# Replacing nanobody residues against a bacterial FecR-domain protein

The target is a bacterial FecR domain-containing protein, possibly just one domain of it.

Target sequence: MIGLTTTTTASAIDLRNEDSRGYTVQVTSTAMVKDVELNSMSMSIVVCVGQCSFYVPGVGKVSAEGSDVVRIKNGRIIRVPVPQVALP

Starting nanobody (VHH): QVQLQESGGGLVQPGGSLRLSCAASGSTFNILAMGWYRQDPGKGRELVALIRSSGRAYYAGSVKGRFTISRDNAKNTVYLEMSSLKPEDTAVYYCNAIKATNPFDNEDFWGQGTQVTVSS

In silico complex, binder last:
Amino acid sequence: MIGLTTTTTASAIDLRNEDSRGYTVQVTSTAMVKDVELNSMSMSIVVCVGQCSFYVPGVGKVSAEGSDVVRIKNGRIIRVPVPQVALP
Amino acid sequence: QVQLQESGGGLVQPGGSLRLSCAASGSTFNILAMGWYRQDPGKGRELVALIRSSGRAYYAGSVKGRFTISRDNAKNTVYLEMSSLKPEDTAVYYCNAIKATNPFDNEDFWGQGTQVTVSS
């Protein structure tokens, strides 16, 4: 069986700042380069075709795709591969 | 190009409940997410809850378990059910919409705000 799925699906990644300061997140992929300004305690959405890299100078760098969440908290940037908020 | 109309704010006693609504109009077909921020006097806005068009929701830790966000995609309307309200929830609540403006950029739109006051 030949499955030819050659298209890379665009996805919208949550980019969340849980710190009380702002960050500029440098977002890159094969299709784009842009800066996202994240105010304190805020969230933005980044549209990615395939994988995007999320870089904050002095903090770190992560890659994300699909329905991933990228979180900045306590001056650290991480990818949350299971987009499940903490249960009560 | 997107207008957001909030309703449902008001004065309530601690432990009470309110339901906020926000209807989006104008160029709404590329809205990726809607939600609420809130703002105390002299402070910046902070994210309270946000829901994607898919239904995936995020809640700030201070409201998790007490607030529920939901969305009616056909009406481009988002709702915030607030229960177990505390004086700390007193703020102006601003509706927010995130709209794609091109394949890789988006723009935030804001309502005028609705006051929620929780006092005994």

The site consists mostly of strands, with some adjoining loops. It includes the target's nonpolar A12, M32, M43, I45, V47 and V49 and its charged D14 and R16. Numbering is sequential along each chain and follows no antibody scheme.

All structures and outcomes here are computed, and none is measured. Each design makes replacements in the template, meaning the best binder so far, and is compared with it.

## Design 1: R52M

Problem. The binder's R52, in CDR2, forms a salt bridge with target D14, hydrogen-bonds to the A12 backbone and lies against A12 and I45. What does methionine do here?

Solution. The modelled interaction gets far weaker, with no reliable placement on the target. Methionine is long but can supply neither the charge nor the hydrogen bond, which probably explains the loss. The template stays.

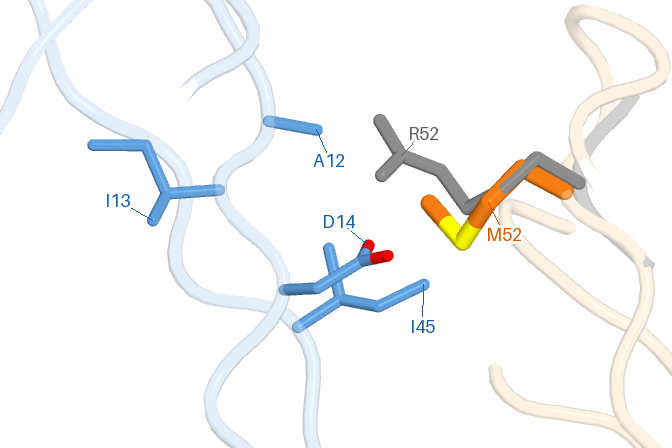
R52M overlaid on the template's pose near target A12, D14 and I45, with the old side chain gray, the new one orange and target residues blue. Only one of the repeated predictions is pictured each time, with dashes for its possible hydrogen bonds; the description keeps to bonds found in a majority of the models.

## Design 2: Y58W

Problem. CDR2's Y58 rests against target R16. How does tryptophan compare?

Solution. This design is expected to be a stronger binder. W58 keeps the R16 contact and also reaches target E18, and its broader ring plausibly covers more of their long side chains. It becomes the template.

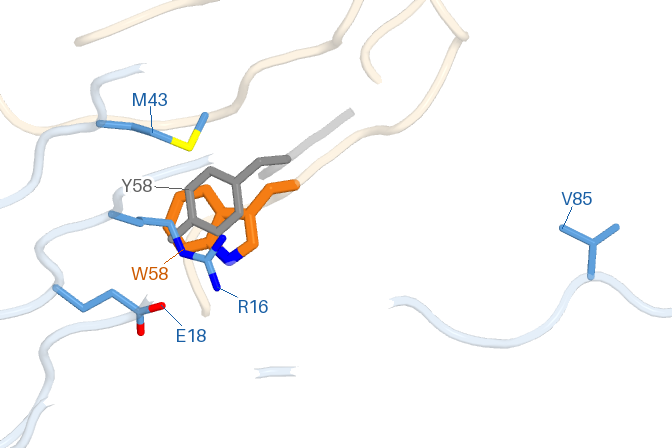
Y58W with target R16, E18 and M43.

## Design 3: R56E

Problem. R56 in CDR2 pairs with target D14 and hydrogen-bonds to the target's S67 backbone. What follows from reversing its charge?

Solution. A far weaker binder is expected, and its position is uncertain. Glutamate would probably repel D14 and cannot donate the hydrogen bond. R56 stays.

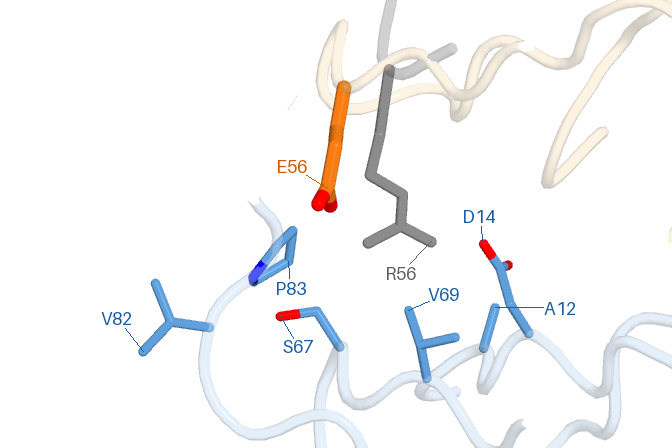
R56E with target D14, S67 and V69.

## Design 4: R52I, P103D, F104T

Problem. R52 engages target A12, D14 and I45. In CDR3, P103 grazes target V47, while F104 meets A31, M32 and V49 and has a backbone hydrogen bond to K34. How do these replacements fare together?

Solution. The modelled interaction gets much weaker and lacks a dependable arrangement. Losing R52 could suffice, as in Design 1, so the polar CDR3 replacements cannot be judged separately. None is kept.

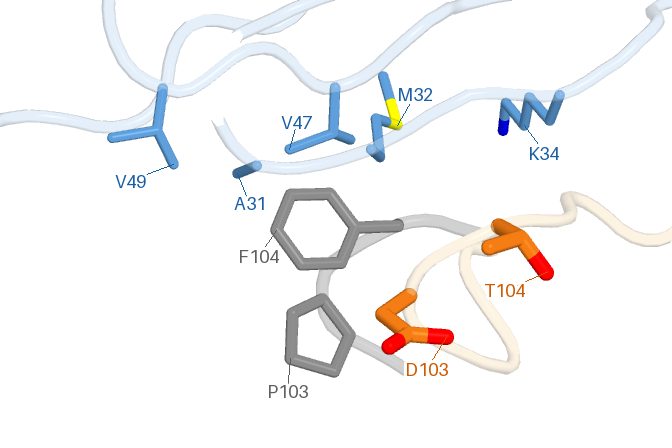
F104T and P103D overlaid on the template's pose near target A31, M32, V47 and V49.

## Design 5: L50H, R52P, I98M

Problem. CDR2's L50 touches target M43, CDR3's I98 touches target I45, and R52 bridges to D14. What happens when all three change?

Solution. The design is expected to be a far weaker binder, with no trustworthy docking. Proline removes the salt bridge and may distort CDR2; the effects of H50 and M98 remain unknown. The template is unchanged.

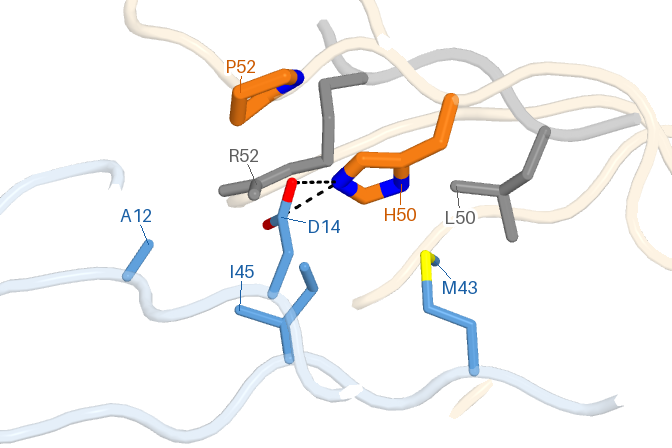
R52P and L50H with target A12, D14, M43 and I45.

## Design 6: I98L, F104P, N106S

Problem. In CDR3, I98 contacts target I45 and N106 hydrogen-bonds to that residue's backbone. F104 covers target A31, M32 and V49 and bonds to K34 through its backbone. What does this combination do?

Solution. The modelled interaction gets stronger, and the binder shifts. L98 still meets target I45, P104 retains M32 and V49, and S106 sits against V47, although both hydrogen bonds disappear.

Elsewhere, binder L47, L50 and R52 gain contacts with target M43, I45 and A12, respectively. Binder L32 leaves I45, and binder Y37 loses its S42 contact and its hydrogen bond to the M43 backbone. A more compact CDR3 may seat better on this nonpolar surface, but no single replacement can take the credit. All three enter the template.

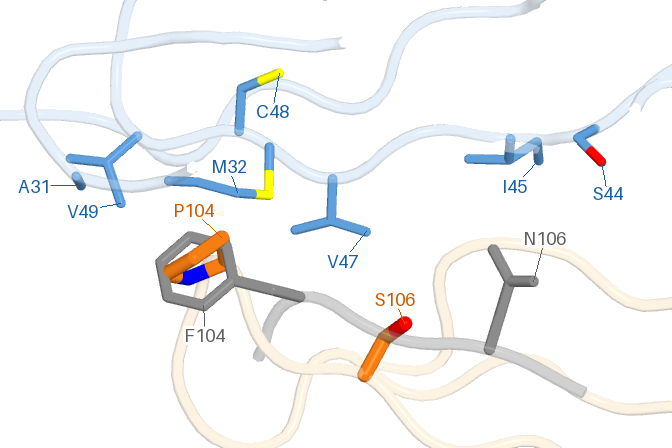
F104P and N106S with target M32, I45, V47 and V49.

## Design 7: D108H

Problem. CDR3's D108 has no persistent contact with the target. Does histidine make a difference?

Solution. A stronger binder is expected. H108 makes no lasting contact either, so contacts do not explain the gain; an effect on loop shape or overall charge is possible. H108 is carried forward.

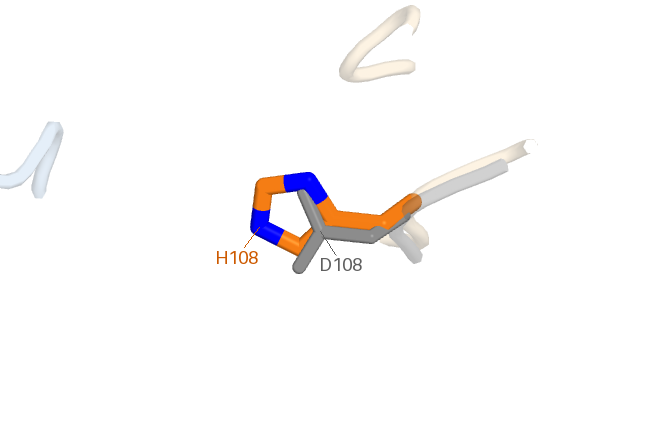
D108H, with no target residue near enough to draw.

## Design 8: L32N, R52T, S106R

Problem. CDR1's L32 now touches target A12, R52 engages A12, D14 and I45, and S106 adjoins target V47. What is the effect of replacing them?

Solution. The modelled interaction gets far weaker, leaving the placement unresolved. Threonine cannot reproduce the D14 salt bridge, and arginine may crowd V47, though the causes are inseparable. The template stands.

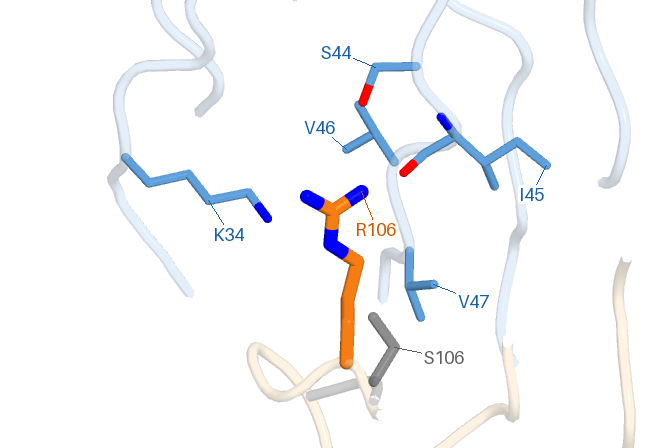
S106R overlaid on the template's pose near target I45, V46 and V47.

## Design 9: A57T

Problem. A57 in CDR2 only brushes target R16. What does a branched, hydroxyl-bearing side chain change?

Solution. The modelled interaction stays about the same. T57 is just as marginal to R16, suggesting that this side chain contributes little. A57 remains.

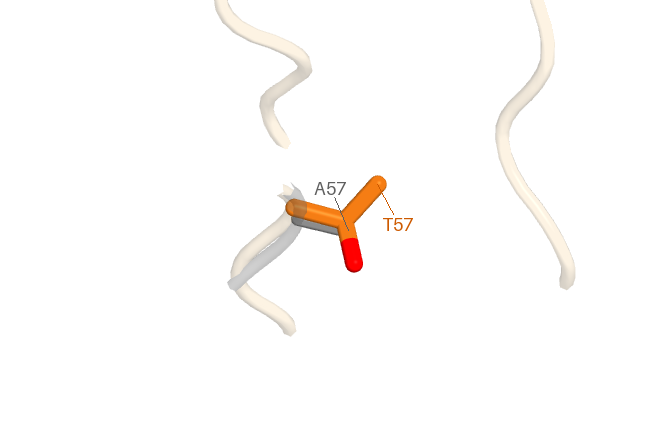
A57T, with no target residue within drawing range.

## Design 10: L50Y, D105E, S106D

Problem. L50 lies against target M43 and I45. CDR3's D105 skims target V47, which S106 also contacts. How do a ring and two acidic replacements fare?

Solution. This is expected to be a much weaker binder, without a well-defined position. Tyrosine may overfill leucine's space, or aspartate may sit poorly against nonpolar V47; neither is isolated. Nothing is retained.

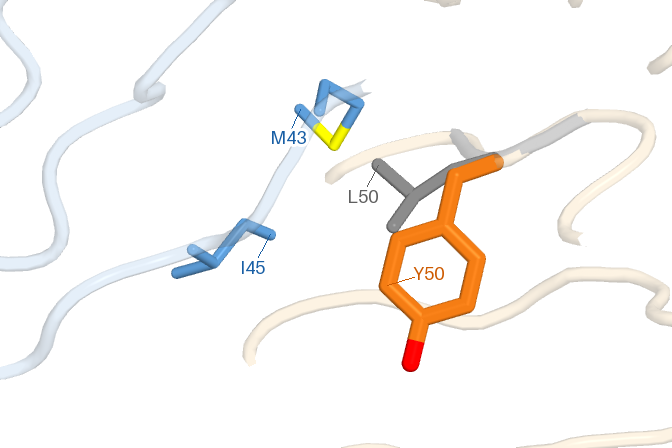
L50Y overlaid on the template's pose near target M43 and I45.

## Design 11: L32E, G55V, A57E

Problem. L32 meets target A12. In CDR2, G55 has no regular target partner and A57 grazes target R16. What results from these replacements?

Solution. The modelled interaction gets far weaker, and no convincing complex emerges. A charge beside A12 may be costly, or the added acids may be repelled by target D14, but the three changes cannot be disentangled. The template stays.

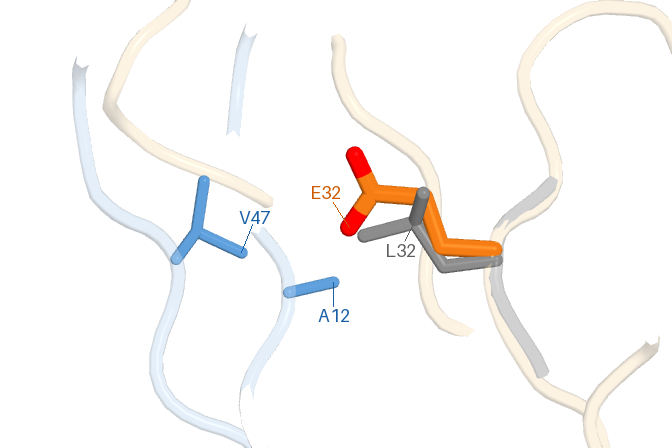
L32E overlaid on the template's pose near target A12 and V47.

## Design 12: S106Y

Problem. S106 sits against target V47. How does tyrosine do in its place?

Solution. Expect a far weaker binder, with no reliable docking. This lone replacement suggests that the space is too tight for a ring, and fits the poor results of designs carrying R106 or D106, both larger than serine. S106 stays.

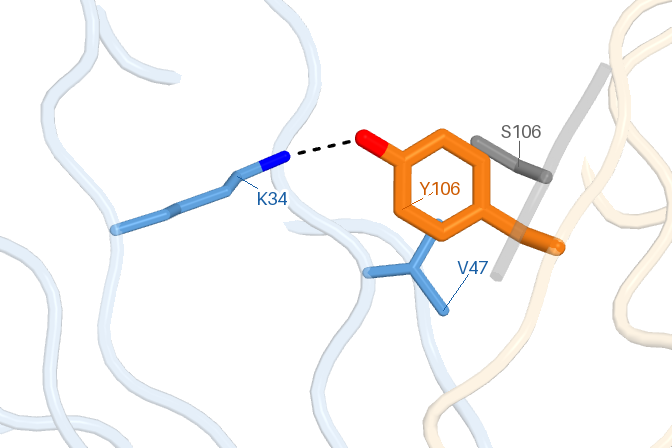
S106Y with target K34 and V47.

## Design 13: R52N, S54P, P104Y

Problem. R52 bonds to target A12 and D14, CDR2's S54 has no consistent contact, and P104 touches target M32 and V49. What does changing them do?

Solution. The modelled interaction gets much weaker, and the arrangement is uncertain. Short, neutral asparagine gives up the salt bridge, a likely cause that masks the effects of P54 and Y104. None is adopted.

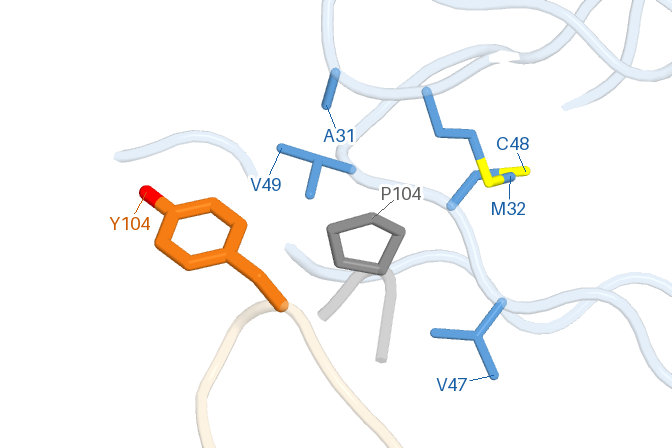
P104Y overlaid on the template's pose near target M32, V47 and V49.

## Design 14: L50F, S54Y, S106D

Problem. L50 contacts target M43 and I45, S54 has no lasting partner, and S106 meets target V47. How do two rings and an acid compare?

Solution. The design is expected to be a far weaker binder and cannot be placed reliably. Like Design 10, it combines an aromatic residue at 50 with D106, so either could be responsible, as could Y54. The template is unchanged.

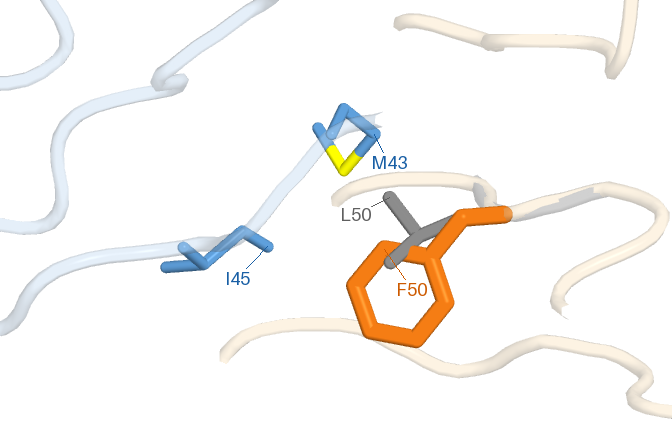
L50F overlaid on the template's pose near target M43 and I45.

## Design 15: S54T, G55Y, A57Q

Problem. S54 and G55 make no sustained target contact, and A57 brushes target R16. What happens when all three grow?

Solution. The modelled interaction is essentially unchanged. T54 and Y55 find no regular partner, and Q57 still only grazes R16, so these side chains probably point away from the interface. This also makes added bulk at 55 a less likely explanation for Design 11. The template stays.

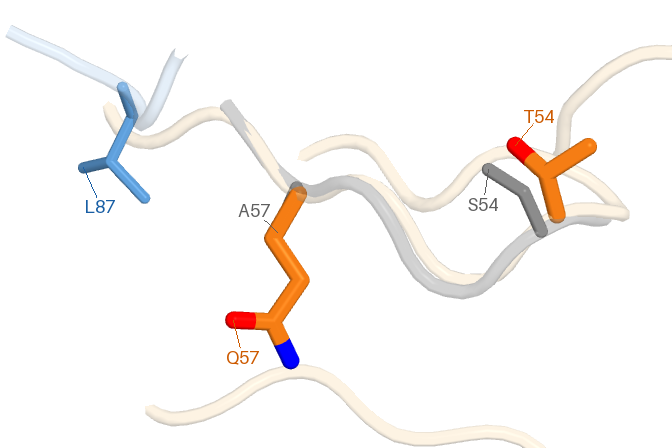
A57Q and S54T with target L87.

## Design 16: D105H

Problem. D105 makes a glancing contact with target V47. What does histidine do here?

Solution. The design is expected to be about as strong a binder as the template. H105 loses that contact, which apparently matters little. D105 remains.

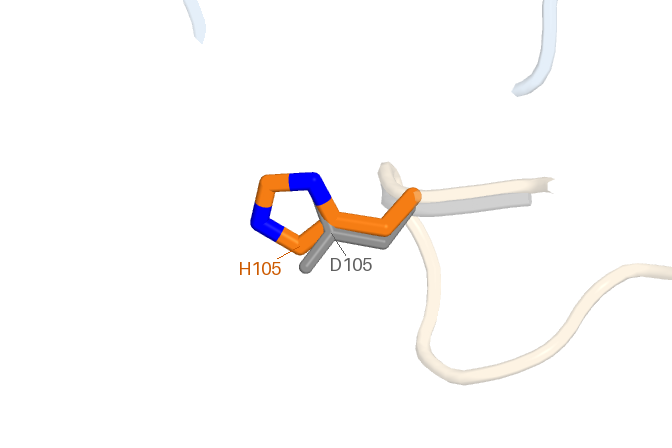
D105H, with no target residue close enough to show.

## Design 17: R52M, S54L, S106R

Problem. R52 engages target A12, D14 and I45, S54 lacks a persistent partner, and S106 touches target V47. What does this set yield?

Solution. The modelled interaction gets far weaker, with no credible placement. R52M alone has this effect in Design 1, and an arginine at 106 evidently does not compensate. None is kept.

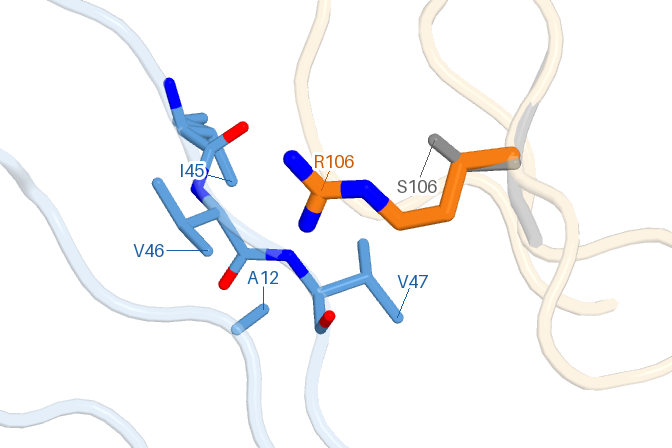
S106R overlaid on the template's pose near target A12, I45 and V47.

## Design 18: W58Y

Problem. W58 now lies against target R16, S42 and M43. How does tyrosine compare in this template?

Solution. A weaker binder is expected. Y58 touches the same residues and even adds a hydrogen bond to the target's M41 backbone. In keeping with Design 2, tryptophan's larger surface seems to be worth more than that bond. W58 stays.

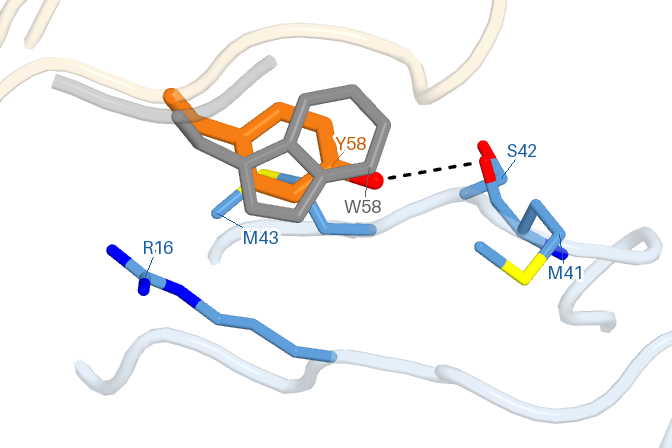
W58Y with target R16, M41, S42 and M43.

## The final design and what the target wants

Design 7 is the best overall, carrying Y58W, I98L, F104P, N106S and D108H. Its interface is modelled with confidence, and it is expected to be a far stronger binder than the starting nanobody.

Final sequence: QVQLQESGGGLVQPGGSLRLSCAASGSTFNILAMGWYRQDPGKGRELVALIRSSGRAWYAGSVKGRFTISRDNAKNTVYLEMSSLKPEDTAVYYCNALKATNPPDSEHFWGQGTQVTVSS

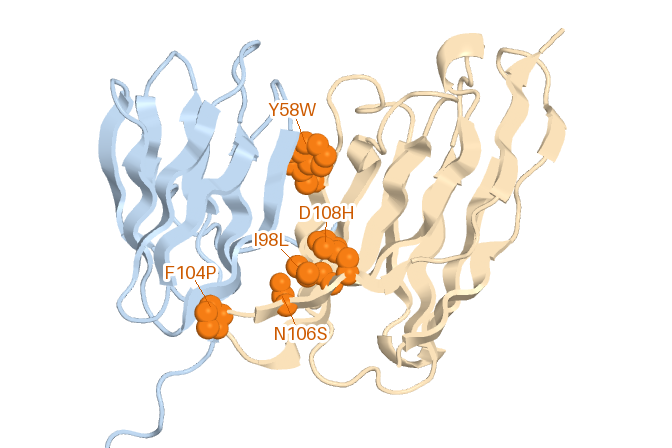
The final complex, with the target pale blue, the binder pale orange and side chains that differ from the start as orange spheres.

The predictions favor arginines at binder positions 52 and 56. Both pair with target D14, and they hydrogen-bond to the A12 and S67 backbones, respectively. R56 also touches target V69 and holds its place despite the like charge of nearby R16. At 58, tryptophan is preferred to tyrosine over target R16, S42 and M43.

The favored design covers the target's nonpolar surface with binder leucines: L32 on A12, L47 on M43, L50 on M43 and I45, and L98 on I45. Its CDR3 is compact, with P103 on target A10 and V47, P104 on M32 and V49, and a small S106 on V47. Apart from S106, these residues are never varied singly, so their individual value is less certain. H108 is favored without a contact to explain it, while positions 54, 55, 57 and 105 accept some replacements with little effect.

The predictions argue most clearly against removing R52, reversing the charge at 56 or putting a bulky residue at 106. Rings at 50, polar residues at 32 and an acid at 106 are also suspect, though only on the evidence of combined replacements.